# Design review: a two-helix minibinder against a molybdenum transporter ATPase

The binder covers a mostly nonpolar face of its target, the molybdenum ABC transporter ATP-binding protein from *Comamonas*. Helices supply alanine, valine and phenylalanine, with glutamine and glutamate among them, and a proline-bearing loop near the start of the chain borders the patch. Nothing here was measured in a laboratory: the structures are computed, and each effect was called from how a structure prediction model scored the interface.

Target sequence: MSTAMTPPLAALIYPDERHDIEDLLEGVARRLQQSGRRVGGLVHRQSCYANGNKCMRLVDLRSRQQFEMTEDLGTASRACSLNPQALARASVVLRQALADGVELAVVNCFGQLEAAGGGFVQEIAAFVEAGIPVITAVAARHEAGWQSFTGGAFVRLPVDEQALLHWCHQQLQREDQGDQSC

Starting binder, 67 residues: PMTLLEKIEKLREEIGTLARKDIQGLVEKAKKEGDKEAERIAREANMAAFRIVLKLYELEEAVAKLQ

Predicted complex (target, then binder):
Amino acid sequence: MSTAMTPPLAALIYPDERHDIEDLLEGVARRLQQSGRRVGGLVHRQSCYANGNKCMRLVDLRSRQQFEMTEDLGTASRACSLNPQALARASVVLRQALADGVELAVVNCFGQLEAAGGGFVQEIAAFVEAGIPVITAVAARHEAGWQSFTGGAFVRLPVDEQALLHWCHQQLQREDQGDQSC
Amino acid sequence: PMTLLEKIEKLREEIGTLARKDIQGLVEKAKKEGDKEAERIAREANMAAFRIVLKLYELEEAVAKLQ
């Protein structure tokens, strides 16, 4: 069997009500890091402010620093807004991970901004363009935007830790074999 | 002499490098100058390069399967 050059881009497409995706992806990243692999990226986490408004944080998988991505506008406004400075800092985290030579990236940040062509689509693209495997998770409500973003050229994975690890190991082995001229 | 697969891989790498260096350089220049339209156009060019890279990965897969 030949070693096929699939796109180094995988996605979990999950039902909107599922709430364990972040733990799954962070767990996969930690297991790979514990085995000595250079894994970077961002995983989002949702919670609530004391007043019930939604709060979103991003966790940098290399430094473990957290970025609060929303601003609580208080109870007079029933909405939270995205923090533009936190978005810019998160973007720098991803670009620095690429520059530092991570072997695989987990970017669990494909949502409404990305479906509209903004957010972190440039950073996801930069990893793929450099041949760095990327895993992301896409809520079902954003699947159409993901399909438009990728033109369908991605690997769909089941929501299953062993399937994710298997794909990651395949990608990392391919990178090891491609570096044989050194 | 390069195989067909090796030629496709080289093209993919060249387009990826063009995006990460040349087109991204245009994005950064437009941001420095405050030219939002130039920035928008350069970001769209980056997305076009990305889609070409993905298609070249698919072509590499198809060629590899023929061998």

In the starting model, the binder's second helix did most of the work. Its Met47 and Phe50 lay against the target's Phe149, Leu54 reached the target's Leu9, and Tyr57 covered the target's Pro7 and Pro8. From the first helix, Arg20 approached the target's Glu129. Each mutant below was compared with the best design so far.

## 1. Ala19 to Asn with Phe50 to Tyr

The predicted effect of Ala19 to Asn plus Phe50 to Tyr on binding was strongly negative. Ala19, on helix 1, had made only slight contact with the target's Glu129, and Asn19 gained a hydrogen bond to it. Phe50, on helix 2, had packed on the target's Ala125, Val128, Glu129 and Phe149. Tyr50 kept that packing but lost its backbone hydrogen bond to Glu129. The added hydroxyl may have suited this largely nonpolar pocket poorly, though the two mutations were not separated. The starting design remained the best so far.

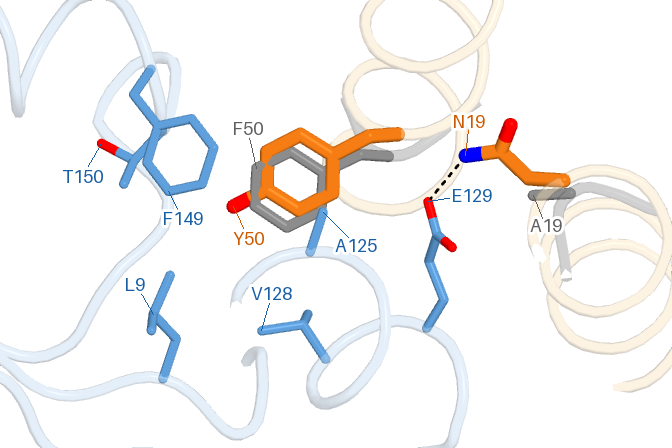
Phe50 to Tyr and Ala19 to Asn, with the old side chains gray, the new ones orange, and target residues including Ala125, Val128, Glu129 and Phe149 blue. In every panel, a dashed line is a polar contact in that particular model; the text counts only contacts that most of the models share.

## 2. Met47 to Phe with Glu58 to Ala

Met47 to Phe and Glu58 to Ala, both on helix 2, were evaluated together, and the predicted call was favorable. Met47 had packed on the target's Val121, Gln122 and Phe149; Phe47 packed on Gly117, Val121, Ser148 and Phe149. Ala58 gave up Glu58's contact with the target's Ala153. The whole pose shifted, and the binder's Arg20 formed a salt bridge with the target's Glu129. A broad aromatic ring probably suited the nonpolar surface around Phe149, but the share owed to each mutation is unknown. This mutant became the best design so far.

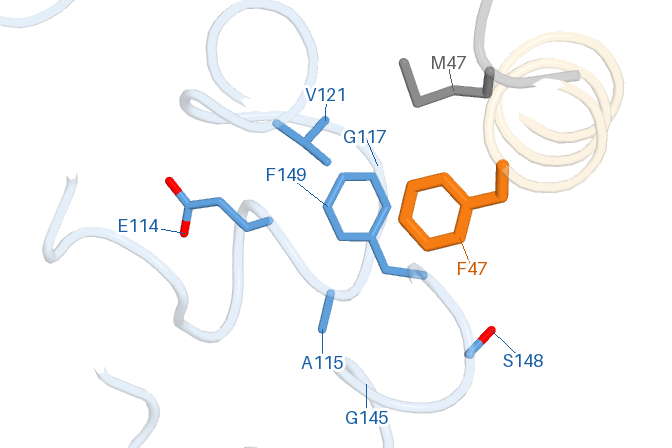
Met47 to Phe beside target residues including Gly117, Val121, Ser148 and Phe149.

## 3. Phe47 to Ile with Phe50 to Gly

The variant carrying Phe47 to Ile and Phe50 to Gly showed much reduced predicted binding. Before the change, the two rings sat side by side on the target's nonpolar patch, both touching Val121 or Val128 and sharing Phe149. The model settled on no reliable placement for the mutant, so its new contacts cannot be read. Losing two aromatic side chains at once, one of them entirely, likely removed too much nonpolar surface. The mutant was dropped.

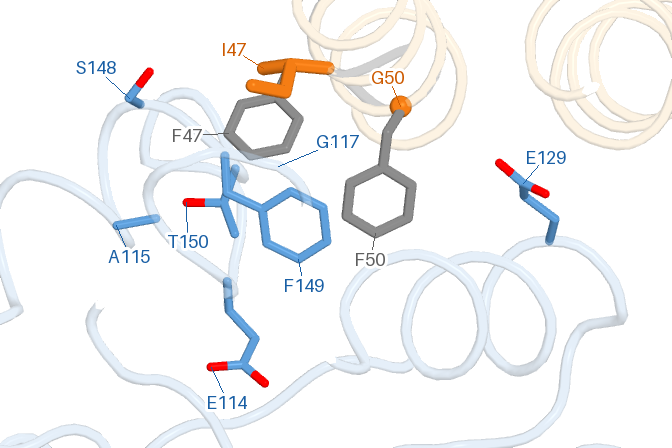
Phe47 to Ile and Phe50 to Gly laid onto the earlier design's pose, near target residues including Gly117, Ser148, Phe149 and Thr150.

## 4. Arg20 to His with Gln24 to Asn

Consider Arg20 to His with Gln24 to Asn, both on helix 1. Relative to the best design so far, the predicted affinity was lowered by a wide margin. Arg20 had paired with the target's Glu129, hydrogen-bonded to Gln122 and packed on Ala126, while Gln24 had packed on Gln122. No trustworthy pose emerged for the replacements. Both new side chains are shorter, which may have left these polar target residues less well served. The best design stood.

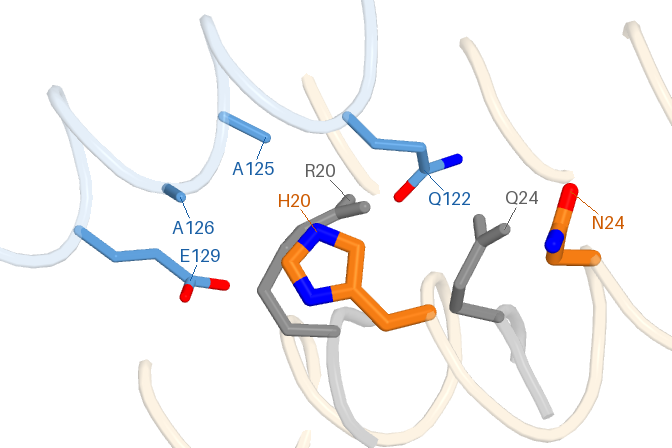
Arg20 to His and Gln24 to Asn near the target's Gln122, Ala125, Ala126 and Glu129.

## 5. Asn46 to Tyr, Arg51 to Met and Tyr57 to Arg

The predicted effect of Asn46 to Tyr, Arg51 to Met and Tyr57 to Arg on binding was strongly negative. All three lie on helix 2. Asn46 had only grazed the target's Gln122. Arg51 had hydrogen-bonded to the backbone of Ser148 and packed on Phe149, Thr150 and Gly151. Tyr57 had covered Pro7 and Pro8 and hydrogen-bonded to the backbones of Val128 and Gly131. The mutant's pose was too uncertain to read. Replacing an aromatic ring with a charge beside prolines is one plausible cost among several. The best design was unchanged.

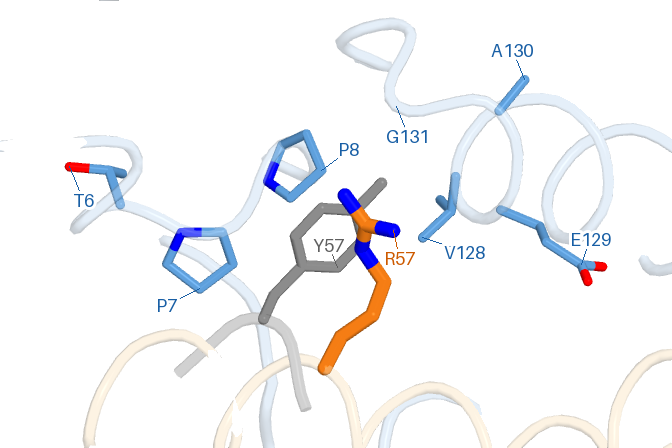
Tyr57 to Arg near target residues including Pro7, Pro8, Val128 and Gly131.

## 6. Glu13 to Lys with Ala64 to Glu

Glu13 to Lys on helix 1 and Ala64 to Glu on helix 2 were evaluated together, and the predicted call was favorable. Neither position held a lasting contact with the target before or after. The only recorded difference was that the binder's Arg20 stopped packing on the target's Glu129. The contacts therefore do not explain the gain. Both mutations were carried forward in the new best design.

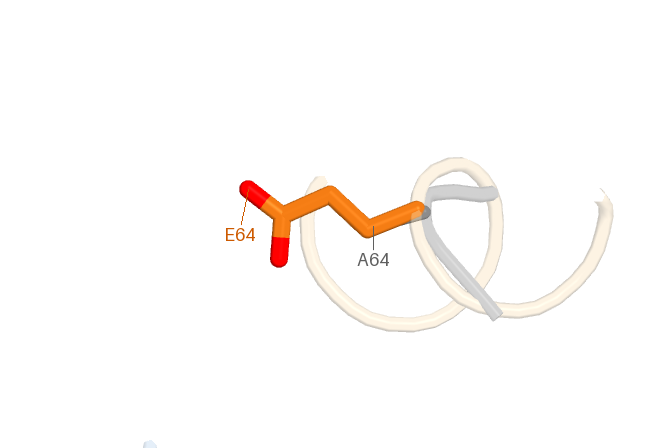
Ala64 to Glu, with no target residue close enough to be drawn.

## 7. Asn46 to Arg with Lys55 to Phe

The variant with Asn46 to Arg and Lys55 to Phe showed reduced predicted binding. Both new side chains made contacts of their own: Arg46 formed a salt bridge with the target's Glu129, and Phe55, where Lys55 had touched nothing steadily, packed on Gly151 and Ala153. But the pose shifted. The binder's Arg20 lost its salt bridge with Glu129, Arg12 lost a hydrogen bond to that residue's backbone, and Gln24 left Gln122. Two arginines may have competed for one acid. The mutant was set aside.

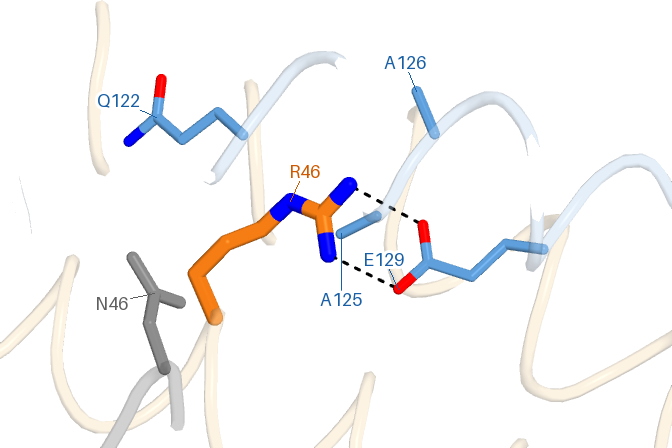
Asn46 to Arg near the target's Gln122, Ala125, Ala126 and Glu129.

## 8. Arg43 to Glu with Leu54 to Phe

Consider Arg43 to Glu with Leu54 to Phe, on helix 2. Relative to the best design so far, the predicted affinity was lowered sharply. Arg43 had hydrogen-bonded to the backbone of the target's Gly117 and packed on it. Leu54 had nestled against Pro7, Leu9, Thr150 and Ala153. The model offered no dependable pose for the mutant. Phenylalanine is bulkier than leucine and may not have fitted there, but the charge reversal at position 43 could equally be responsible. The best design was kept.

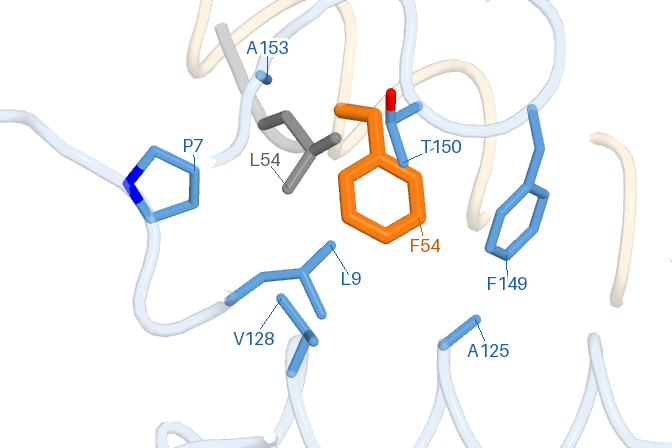
Leu54 to Phe near target residues including Pro7, Leu9, Thr150 and Ala153.

## 9. Arg51 to Phe with Ala58 to Gly

The predicted effect of Arg51 to Phe plus Ala58 to Gly on binding was strongly negative. Arg51 had hydrogen-bonded to the backbone of the target's Ser148 and packed on Phe149, Thr150 and Gly151; Phe51 kept only Gly151. Position 58 made slight contact at most in either form. The pose moved, and the binder's Arg20 lost its salt bridge with Glu129. Phenylalanine's side chain cannot hydrogen-bond as arginine's does, which probably hurt. The mutant was not carried forward.

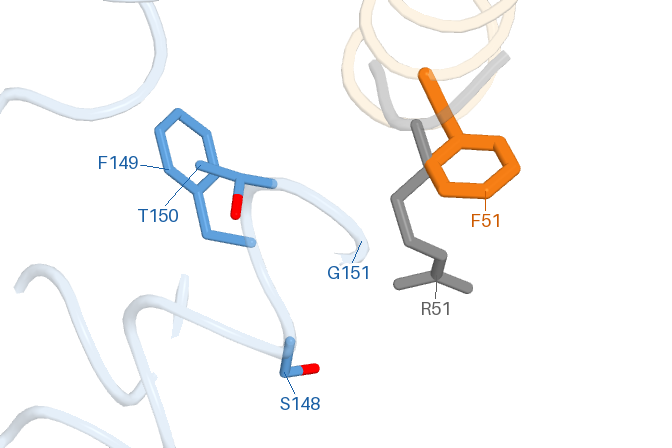
Arg51 to Phe near the target's Ser148, Phe149, Thr150 and Gly151.

## 10. Asn46 to Arg, Ala49 to Ile and Lys55 to Phe

Asn46 to Arg, Ala49 to Ile and Lys55 to Phe were evaluated together on helix 2, and the predicted call was favorable. This was mutant 7 plus Ile49, tested against the same best design. Arg46 again paired with the target's Glu129, and Phe55 again packed on Gly151 and Ala153. Arg20 again gave up its salt bridge, but now packed on Ala126, Glu129 and Ala130, and Gln24 kept its place at Gln122. Ile49 made the difference between the two mutants without steadily touching the target; it may act within the binder, though the contacts do not show how. All three mutations entered the new best design.

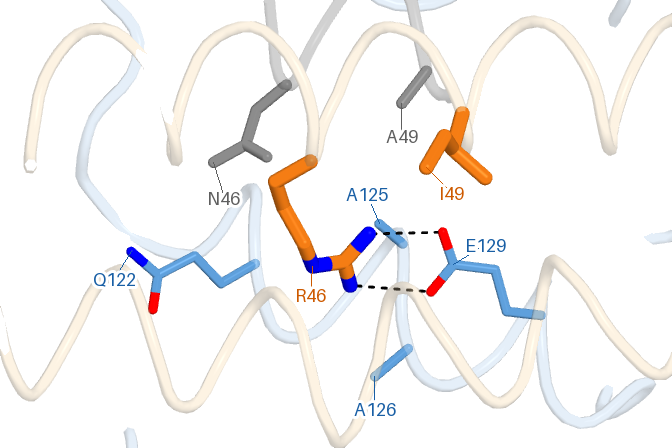
Asn46 to Arg and Ala49 to Ile near the target's Gln122, Ala125, Ala126 and Glu129.

## 11. Glu28 to Lys, Arg46 to Val and Glu60 to Leu

The variant with Glu28 to Lys, Arg46 to Val and Glu60 to Leu showed much reduced predicted binding. Glu28, on helix 1, had formed a salt bridge with the target's Arg95, which Lys28 lost. Arg46's salt bridge with Glu129 went too, leaving Val46 just grazing Gln122. Leu60 added only a faint touch on Met5. The binder's Arg20 recovered its own salt bridge with Glu129, yet that did not rescue the mutant. Lost charge pairing is the likeliest reason. The best design held.

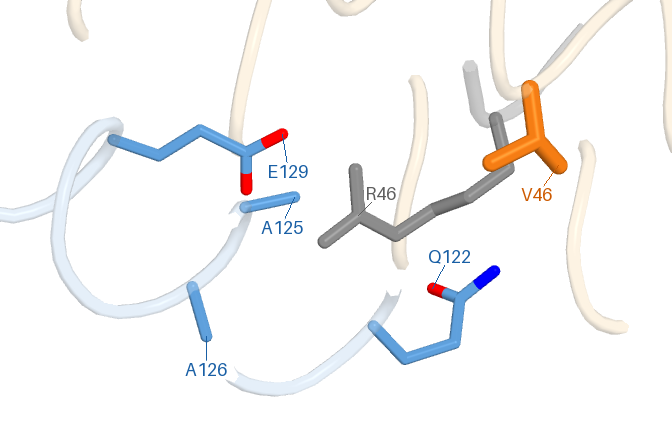
Arg46 to Val near the target's Gln122, Ala125, Ala126 and Glu129.

## 12. Gln24 to Asn with Tyr57 to Ile

Consider Gln24 to Asn with Tyr57 to Ile. Relative to the best design so far, the predicted affinity was greatly lowered. Gln24 had hydrogen-bonded to the target's Gln122 and packed on it; Asn24 scarcely reached it. Ile57 still packed on Pro7 and Pro8 but lost Tyr57's hydrogen bond to the backbone of Val128. Lost hydrogen bonding at both positions probably mattered, in proportions that cannot be told apart. The mutant was rejected.

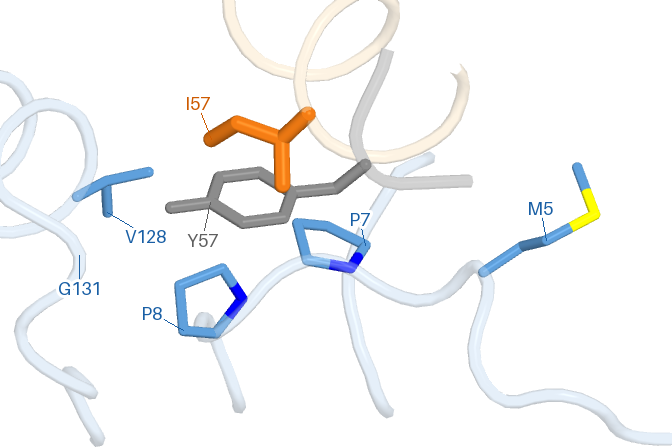
Tyr57 to Ile near the target's Met5, Pro7, Pro8, Val128 and Gly131.

## 13. Gln24 to Leu with Val27 to His

The predicted effect of Gln24 to Leu plus Val27 to His on binding was negative. Both sit on helix 1. Leu24 lost the hydrogen bond to the target's Gln122 and most of the packing, and His27 lost Val27's faint touch on the same residue. The binder's Arg46 picked up hydrogen bonds to Gln122, evidently not enough to compensate. A nonpolar leucine side chain cannot hydrogen-bond to glutamine, a likely part of the cost. The best design was retained.

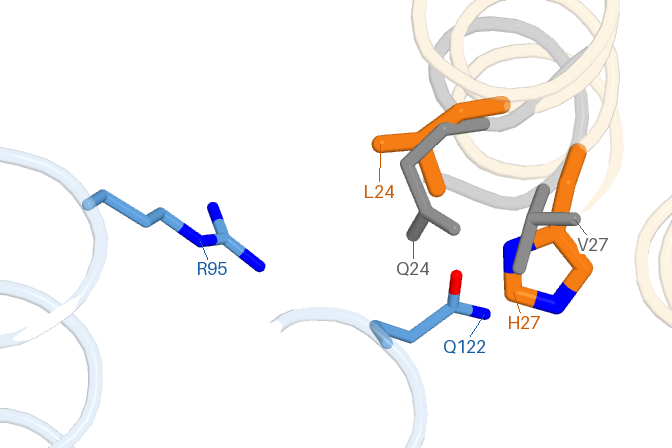
Gln24 to Leu and Val27 to His near the target's Arg95 and Gln122.

## 14. Gly16 to Lys with Arg46 to Ile

Gly16 to Lys on helix 1 and Arg46 to Ile on helix 2 were evaluated together, and the predicted call was strongly unfavorable. Lys16 packed on the target's Glu129, where Gly16 had only brushed it. Ile46 lost Arg46's salt bridge with that glutamate. Elsewhere, the binder's Glu28 lost its salt bridge with Arg95. Uncharged isoleucine cannot pair with Glu129, which probably contributed. The mutant went no further.

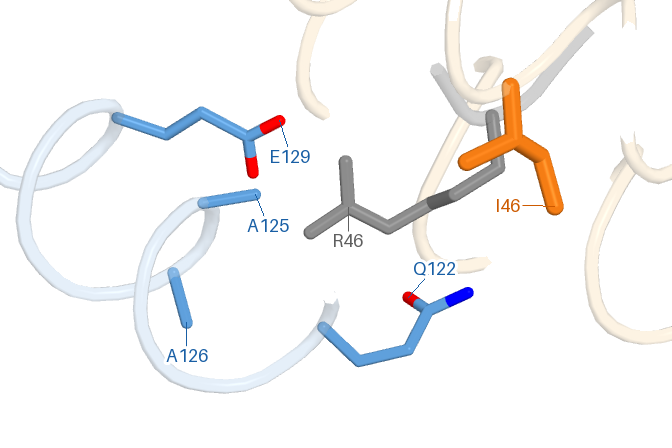
Arg46 to Ile near the target's Gln122, Ala125, Ala126 and Glu129.

## 15. Glu61 to Lys with Glu64 to Asp

The variant with Glu61 to Lys and Glu64 to Asp showed reduced predicted binding. Near the end of helix 2, Glu61 had lightly touched the target's Ala4, Met5 and Thr6; Lys61 packed more firmly on Met5 and Thr6. Position 64 met nothing in either form. The contacts, if anything, improved, so they do not explain the loss. The best design remained the one from mutant 10.

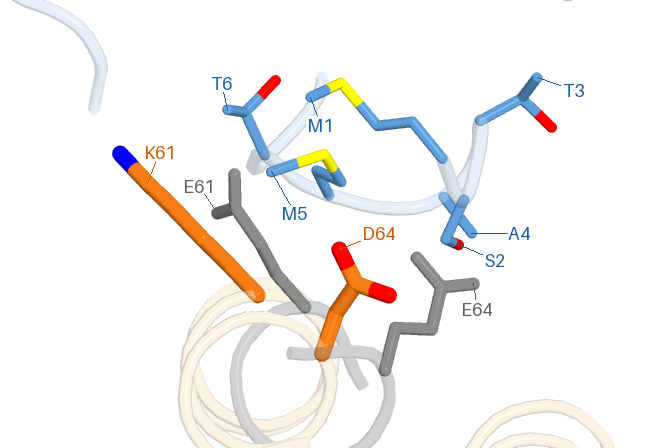
Glu61 to Lys and Glu64 to Asp near target residues including Ala4, Met5 and Thr6.

## What this target wants from a binder

The overall best design was mutant 10, with a large predicted improvement over the start.

Final binder: PMTLLEKIEKLRKEIGTLARKDIQGLVEKAKKEGDKEAERIAREARFAIFRIVLFLYALEEAVEKLQ

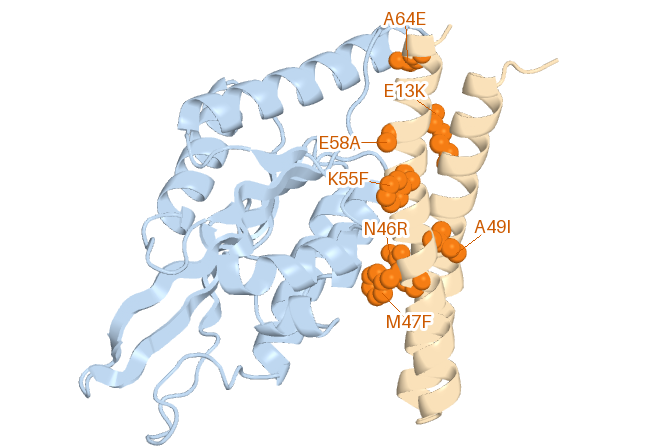
The whole final complex, target pale blue and binder pale orange, with the side chains that differ from the start shown as orange spheres.

The predictions favor aromatic side chains at binder positions 47 and 50, against the target's nonpolar patch around Phe149, with plain phenylalanine at 50. They favor leucine at 54, near Leu9 and Thr150, and tyrosine at 57, which both covers the prolines and hydrogen-bonds to the target's backbone.

Around that core, polar and charged partners appear to matter: arginine at 20 and 46 near Glu129, glutamine at 24 for Gln122, glutamate at 28 for Arg95, and arginine at 51 beside Phe149 and Thr150. Phenylalanine at 55 can cover Gly151 and Ala153, but with Arg46 it was favored only when Ile49 was present.

The predictions advise against shortening Gln24 or making it nonpolar, removing the charge at 46, and trading Arg51 for a nonpolar side chain. Nearly all of these mutations were tested in company, so each lesson is a lean rather than a proof. Positions 13, 49 and 64 add a caution: a mutant's predicted binding can change for reasons that contacts with the target do not reveal.